# Substitutions in a minibinder against a NifU family protein

Our target was the SUF system FeS assembly protein, NifU family, from Spirochaetales.

Target sequence, possibly one domain of the protein: MSDTFENLYEEIIRDHYKNPRYKKPLDNLPYVQNPSCGDKVRVAIIVGADGRITEAAFDGTGCSISMSSADVLAELLQGKTPQEAKAMVELFLAVLRGEKDVAELDTLGDAIAFQGVARLPVRLKCAALSWRAALEQLEKLM

Starting minibinder, 66 residues long: DIFYIIGYIKDKNGNEYKYIVEYDRKKKIRRITSENASLISKRQVKLAKRLGYRKFGIEFEAKVEN

Every complex here was modeled, and every binding outcome was predicted from those models rather than measured.

## p.Gln44Phe

We began with the starting design as the reference, meaning the best design so far. The substitution p.Gln44Phe put an aromatic ring in place of a polar amide in the binder's helix. The reference had no reliable placement on the target, so we could not say what Gln44 touched.

The variant scored below the reference. Its placement was uncertain too, leaving no contacts to explain the drop.

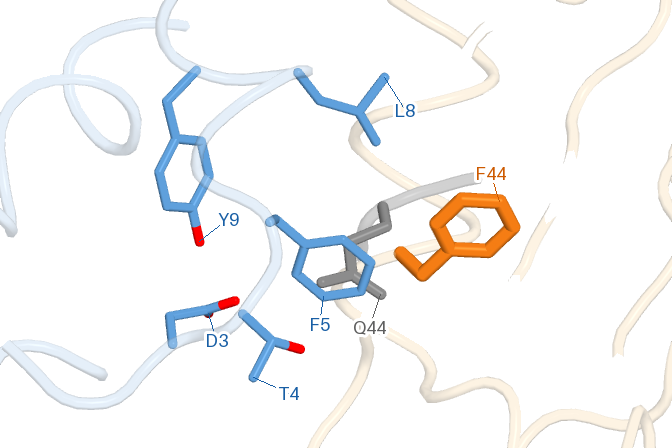
Binder substitution p.Gln44Phe, with the old side chain in gray, the new one in orange, and target residues including Phe5, Leu8 and Tyr9 in blue. These views use one predicted model apiece and draw its polar contacts as dashes; the description keeps to bonds found in a majority of the models.

## p.Lys10Arg and p.Leu51Arg

Next came a pair of arginines, p.Lys10Arg in the binder's first strand and p.Leu51Arg in its helix. Neither original residue had known partners.

The predicted effect was negative, and the binder still lacked a dependable pose. One substitution preserved a positive charge and the other added one at a hydrophobic position, but we could not separate their effects.

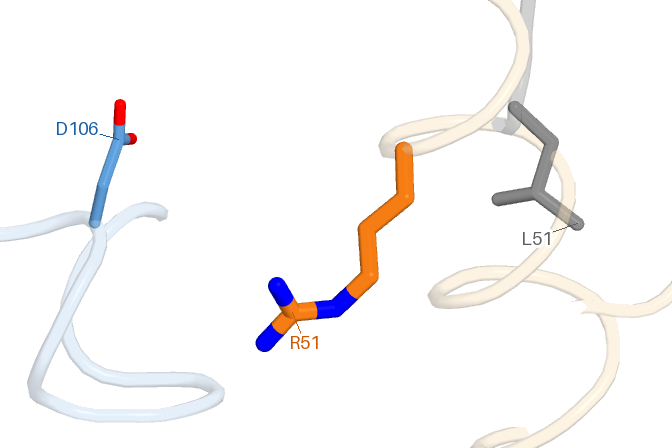
Binder substitution p.Leu51Arg near target Asp106, with the old binder overlaid on the new pose.

## p.Tyr8His

In the binder's first strand, p.Tyr8His traded a phenol ring, whose contacts were undetermined, for a smaller imidazole.

This was predicted to be neutral, and the reference stayed. Both rings are aromatic and can form hydrogen bonds, which may have made them interchangeable, though no trustworthy pose supported that idea.

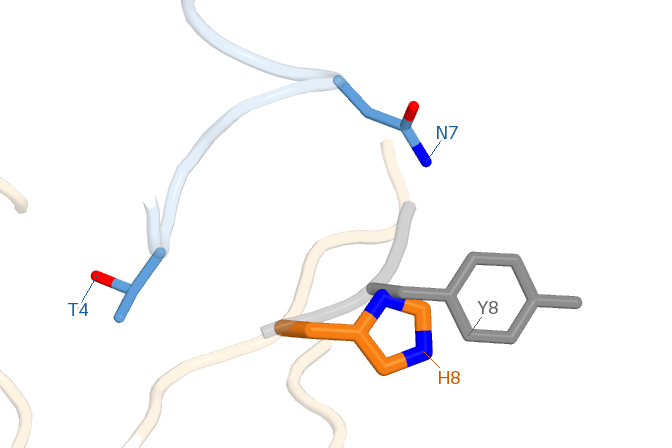
Binder substitution p.Tyr8His with target Thr4 and Asn7.

## p.Gly7Gln and p.Leu51Tyr

Here p.Gly7Gln added a side chain to the binder's first strand, while p.Leu51Tyr enlarged one on its helix. We had no contacts for either old residue.

The variant was expected to be a weaker binder. Its position on the target remained unresolved, so crowding from the extra bulk was only a possibility.

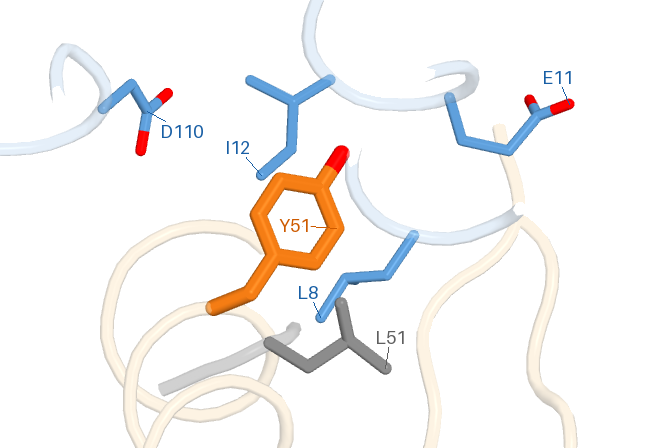
Binder substitution p.Leu51Tyr with target Leu8, Glu11, Ile12 and Asp110, the old binder overlaid on the new pose.

## p.Tyr19Glu

What about the binder's second strand? There, p.Tyr19Glu replaced an aromatic residue of unknown contacts with an acidic one.

The substitution was predicted to be deleterious, and again no clear pose emerged. Glutamate generally suits strands less well than tyrosine, and its charge may have been unwelcome near this acidic target.

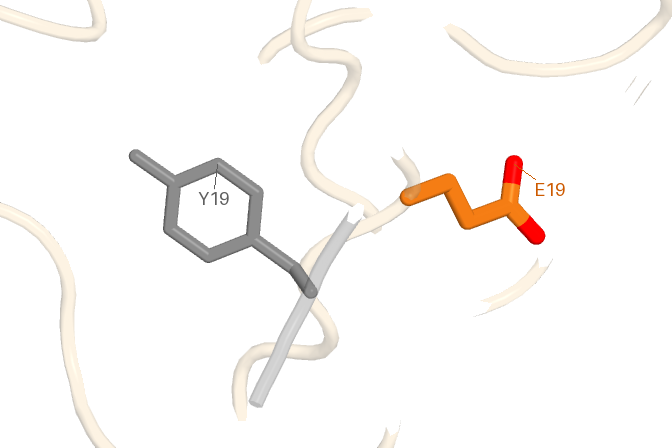
Binder substitution p.Tyr19Glu, with the old binder overlaid on the new pose and no target residue close enough to draw.

## p.Leu51Met and p.Arg54Tyr

Back on the binder's helix, p.Leu51Met introduced a more flexible hydrophobic chain and p.Arg54Tyr removed a positive charge. What the old residues touched was unclear.

Together they scored below the reference. Losing the arginine might have reduced the modeled attraction to the target, but the pose was too uncertain to assign blame.

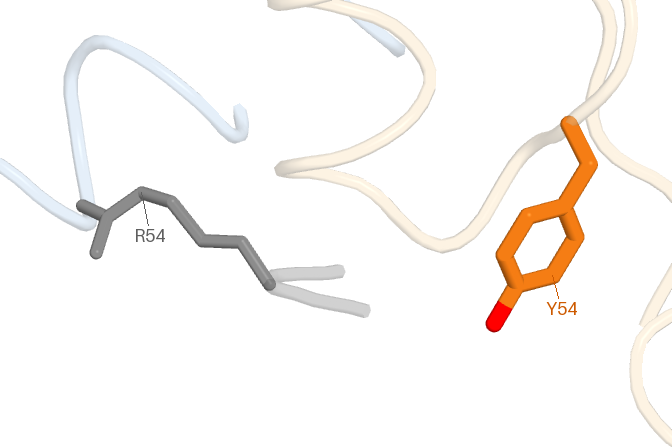
Binder substitution p.Arg54Tyr, with the old binder overlaid on the new pose and no target residue within drawing range.

## p.Gln44Leu and p.Leu47Ala

This variant combined p.Gln44Leu and p.Leu47Ala, about a turn apart on the binder's helix, where neither residue had established partners.

Their predicted effect was negative. The pair moved hydrophobic bulk along the helix, but without a credible pose we could not tell whether the gain or the loss mattered.

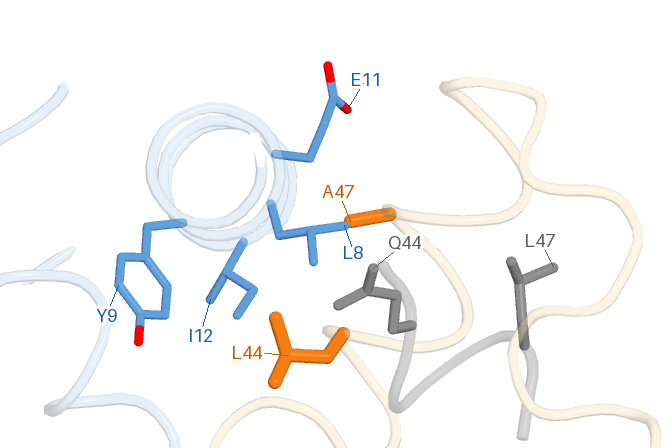
Binder substitutions p.Gln44Leu and p.Leu47Ala with target Leu8, Tyr9, Glu11 and Ile12, the old binder overlaid on the new pose.

## p.Arg43Tyr and p.Arg50Asn

Two arginines of the binder's helix, both without assignable contacts, gave way to uncharged residues in p.Arg43Tyr and p.Arg50Asn.

The result was expected to be a weaker binder than the reference. It found no convincing placement, so contacts offered no explanation.

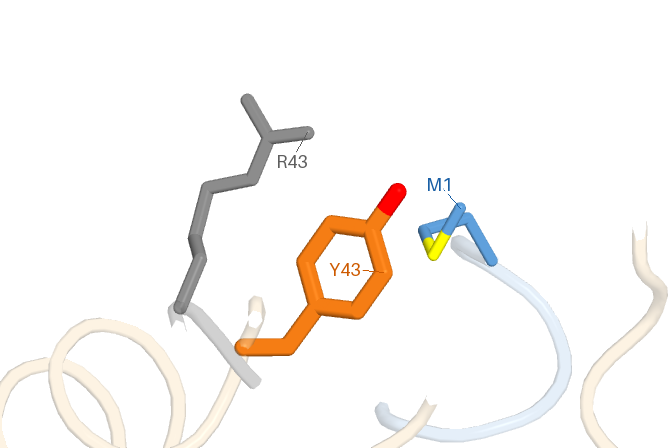
Binder substitution p.Arg43Tyr near target Met1, with the old binder overlaid on the new pose.

## p.Ser41Tyr

In a binder loop just before the helix, p.Ser41Tyr exchanged a small polar residue, its partners unknown, for a large ring.

This variant scored below the reference, with its pose still in doubt. Perhaps the loop accommodated serine more easily.

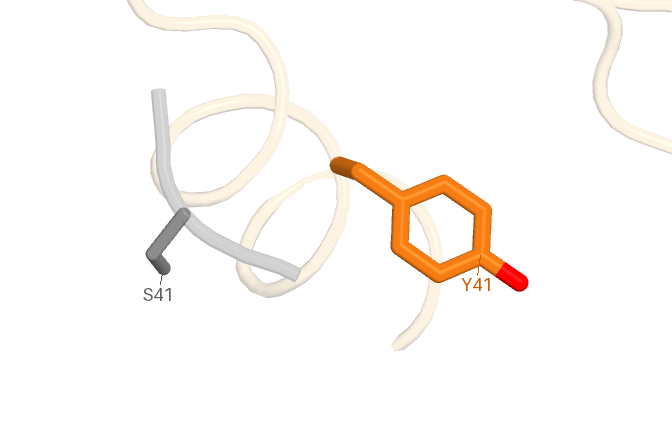
Binder substitution p.Ser41Tyr, with the old binder overlaid on the new pose and no target residue near enough to show.

## p.Leu47Phe

With p.Leu47Phe, a position on the binder's helix stayed hydrophobic but became larger and more rigid. The leucine's contacts were undetermined.

The change was predicted to be deleterious. The ring may have been too bulky, although the complex was too poorly defined to confirm that.

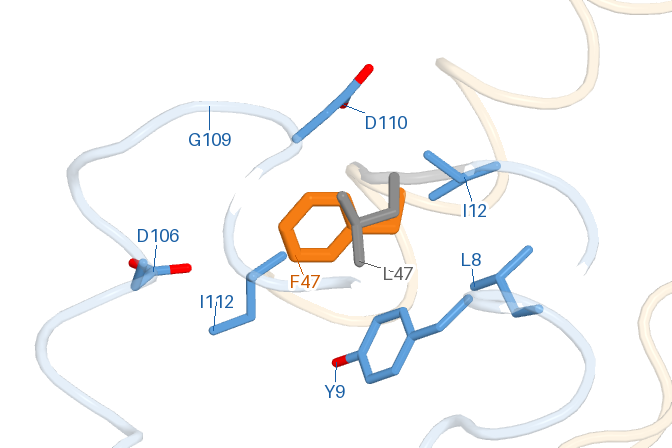
Binder substitution p.Leu47Phe with target residues including Tyr9, Ile12, Asp110 and Ile112.

## p.Arg43Ser

On the same binder helix, p.Arg43Ser replaced a long, charged side chain with a short one bearing a hydroxyl. The arginine's contacts were undetermined.

The variant scored above the starting design and became the reference. We now had a pose we could interpret, in which binder Ser43 formed a hydrogen bond with target Asp106. Arginine can pair with aspartate too, so the likely advantage was size: serine may have let the helix settle closer. The earlier variant with bulky tyrosine here fitted that reading, although it also changed position 50.

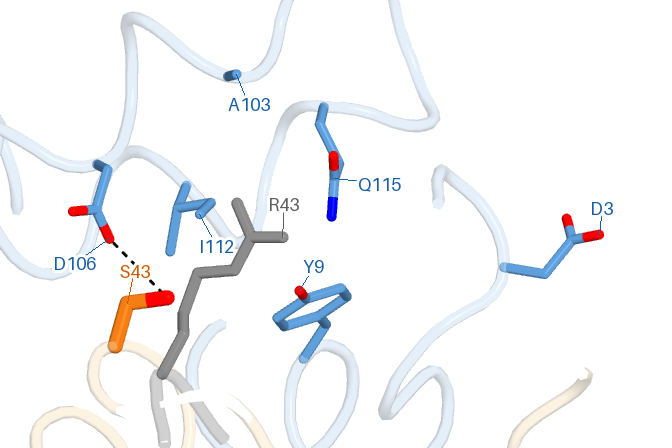
Binder substitution p.Arg43Ser with target residues including Tyr9, Asp106 and Ile112.

## p.Ile5Tyr and p.Ile9Phe

The substitutions p.Ile5Tyr and p.Ile9Phe put aromatic rings on the binder's first strand. In the reference, Ile5 rested against target Asn7, Leu8 and Glu11, while Ile9 lay against target Thr4 and Phe5.

The predicted effect was strongly negative, and the binder could no longer be placed reliably. Compact, branched isoleucine suits strands and close packing, so one or both rings may have pushed this strand away from the target.

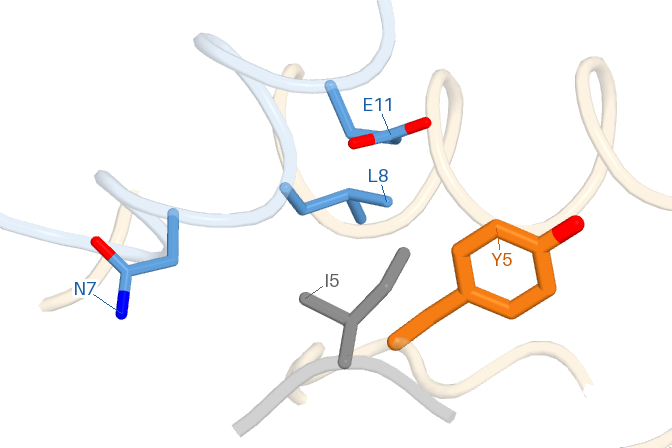
Binder substitution p.Ile5Tyr with target Asn7, Leu8 and Glu11, the variant overlaid on the earlier design's pose.

## p.Ile6Lys and p.Val21Ile

Next, p.Ile6Lys in the binder's first strand came with p.Val21Ile in its second. Ile6 made a backbone hydrogen bond to target Asn7, and Val21 had no consistent contact with the target.

The pair was predicted to be beneficial, and both joined Ser43 in the reference. Lys6 kept the backbone bond, which needs no particular side chain, while Ile21 now reached target Leu8. An extra carbon may have improved the hydrophobic fit, but neither substitution was tested alone.

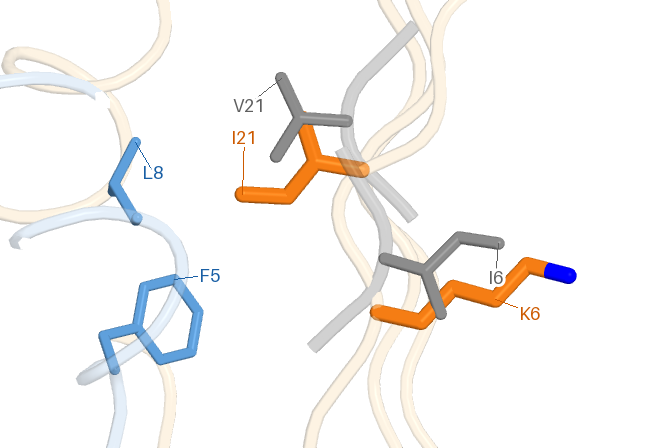
Binder substitutions p.Ile6Lys and p.Val21Ile with target Phe5 and Leu8.

## p.Ile5Trp and p.Gln44Met

This variant paired p.Ile5Trp in the binder's first strand with p.Gln44Met in its helix. Ile5 sat against target Asn7, Leu8 and Glu11, and Gln44 against target Phe5.

It was expected to be a much weaker binder, and its pose became uncertain. Notice that both variants with a large ring at binder position 5 fell sharply, suggesting limited room. Each carried a second substitution, however, and every variant replacing Gln44 had also lost ground.

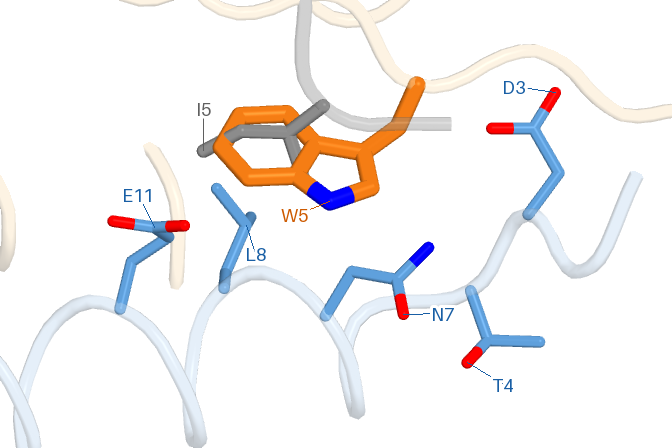
Binder substitution p.Ile5Trp with target residues including Asn7, Leu8 and Glu11.

## p.Arg30Leu

On the binder's third strand, p.Arg30Leu made a charged position hydrophobic. Arg30 had no persistent contact with the target.

The predicted effect was positive, and the substitution was carried forward. Leu30 made no lasting contact either, and binder Arg54 actually lost a hydrogen bond to the backbone of target Asn19. The contacts therefore did not explain the gain. Leucine may have helped the binder's own fold.

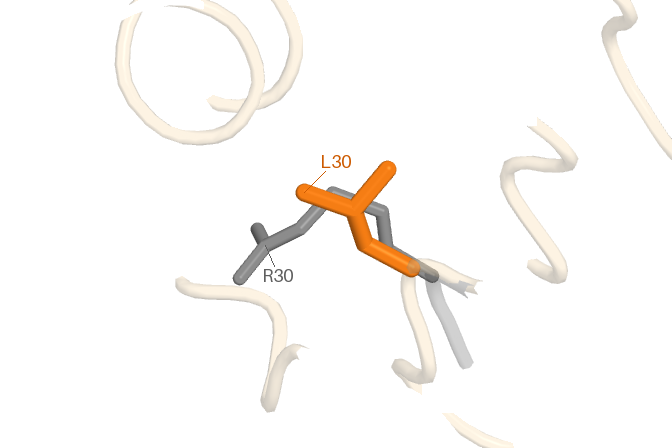
Binder substitution p.Arg30Leu, with no target residue close enough to draw.

## p.Ile21Met and p.Leu47Ala

Here p.Ile21Met in the binder's second strand accompanied p.Leu47Ala in its helix. Ile21 touched target Leu8, while Leu47 nestled among target Tyr9, Ile12, Asp110 and Ile112.

This variant scored above the reference and replaced it. Met21 kept the contact with target Leu8, whereas Ala47 only grazed target Leu8, Ile12 and Ile112. How could less packing accompany a gain? Possibly alanine eased the helix's approach, or flexible methionine fitted better. Recall that p.Leu47Ala had fared worse alongside p.Gln44Leu in the starting design, so we could not credit alanine alone.

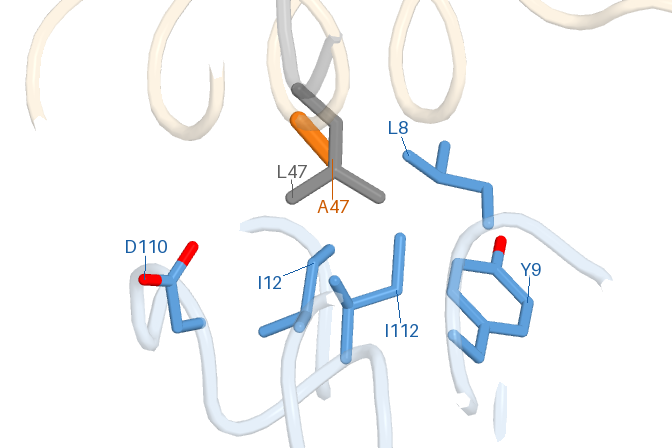
Binder substitution p.Leu47Ala with target Leu8, Tyr9, Ile12, Asp110 and Ile112.

## p.Lys6Leu

In the binder's first strand, p.Lys6Leu removed a positive charge. Lys6 leaned on target Phe5, and its backbone was hydrogen-bonded to that of target Glu6.

The substitution was predicted to be neutral, so the reference kept lysine. Leu6 made a backbone hydrogen bond to target Asn7. Isoleucine, lysine and leucine had all supported backbone bonding, suggesting that the main chain mattered more here than the side chain.

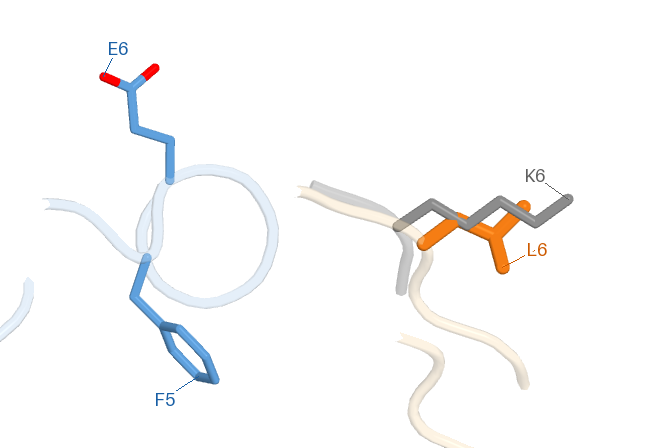
Binder substitution p.Lys6Leu with target Phe5 and Glu6.

## The design with p.Ile6Lys, p.Val21Met, p.Arg30Leu, p.Arg43Ser and p.Leu47Ala

The best design overall carried these five substitutions, with position 21 reaching methionine by way of isoleucine. It scored far above the starting design, and its interface was predicted with confidence.

Its sequence: DIFYIKGYIKDKNGNEYKYIMEYDRKKKILRITSENASLISKSQVKAAKRLGYRKFGIEFEAKVEN

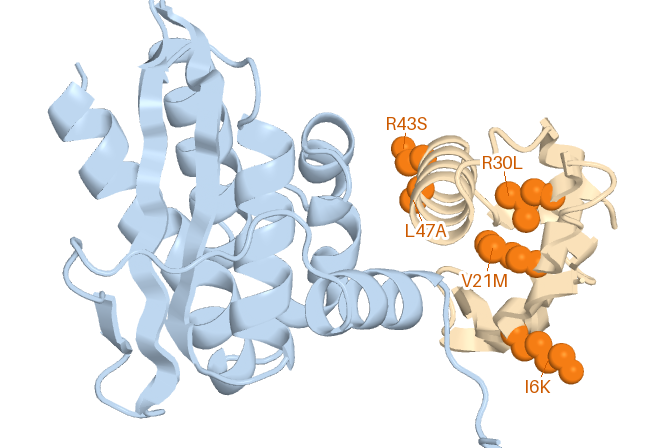
The whole final complex, with the target in pale blue, the binder in pale orange, and side chains that differ from the start as orange spheres.

So what did this target want from a binder? First, the predictions favored hydrophobic packing around target Leu8, supplied by binder Ile5, Met21 and Ala48, with binder Tyr19 hydrogen-bonding to that leucine's backbone. Along the binder's first strand, Phe3 met target Glu11, and Lys6 and Tyr8 met target Phe5. On the helix, Gln44 lay against target Tyr9, and Leu51 against target Glu11, Ile12 and Asp15.

Second, the favored design answered the target's acidic residues with polar and basic side chains. Binder Ser43 hydrogen-bonded to target Asp106. Salt bridges linked binder Arg50 to target Asp110, binder Lys55 to target Glu11, and binder Arg54 to target Asp15, Asp71 and Glu75. Arg54 also bonded again to the backbone of target Asn19, despite the like charge of target Arg21 nearby.

For a related design, the predictions favored a small polar residue at binder position 43 and leucine at 30, each supported by a single substitution, and methionine at 21 together with alanine at 47. They argued against large rings at 5, 41, 44 and 47, glutamate at 19, and replacing Arg50, Leu51 or Arg54. Those warnings were less secure, because each rested on paired substitutions or on models without a reliable pose.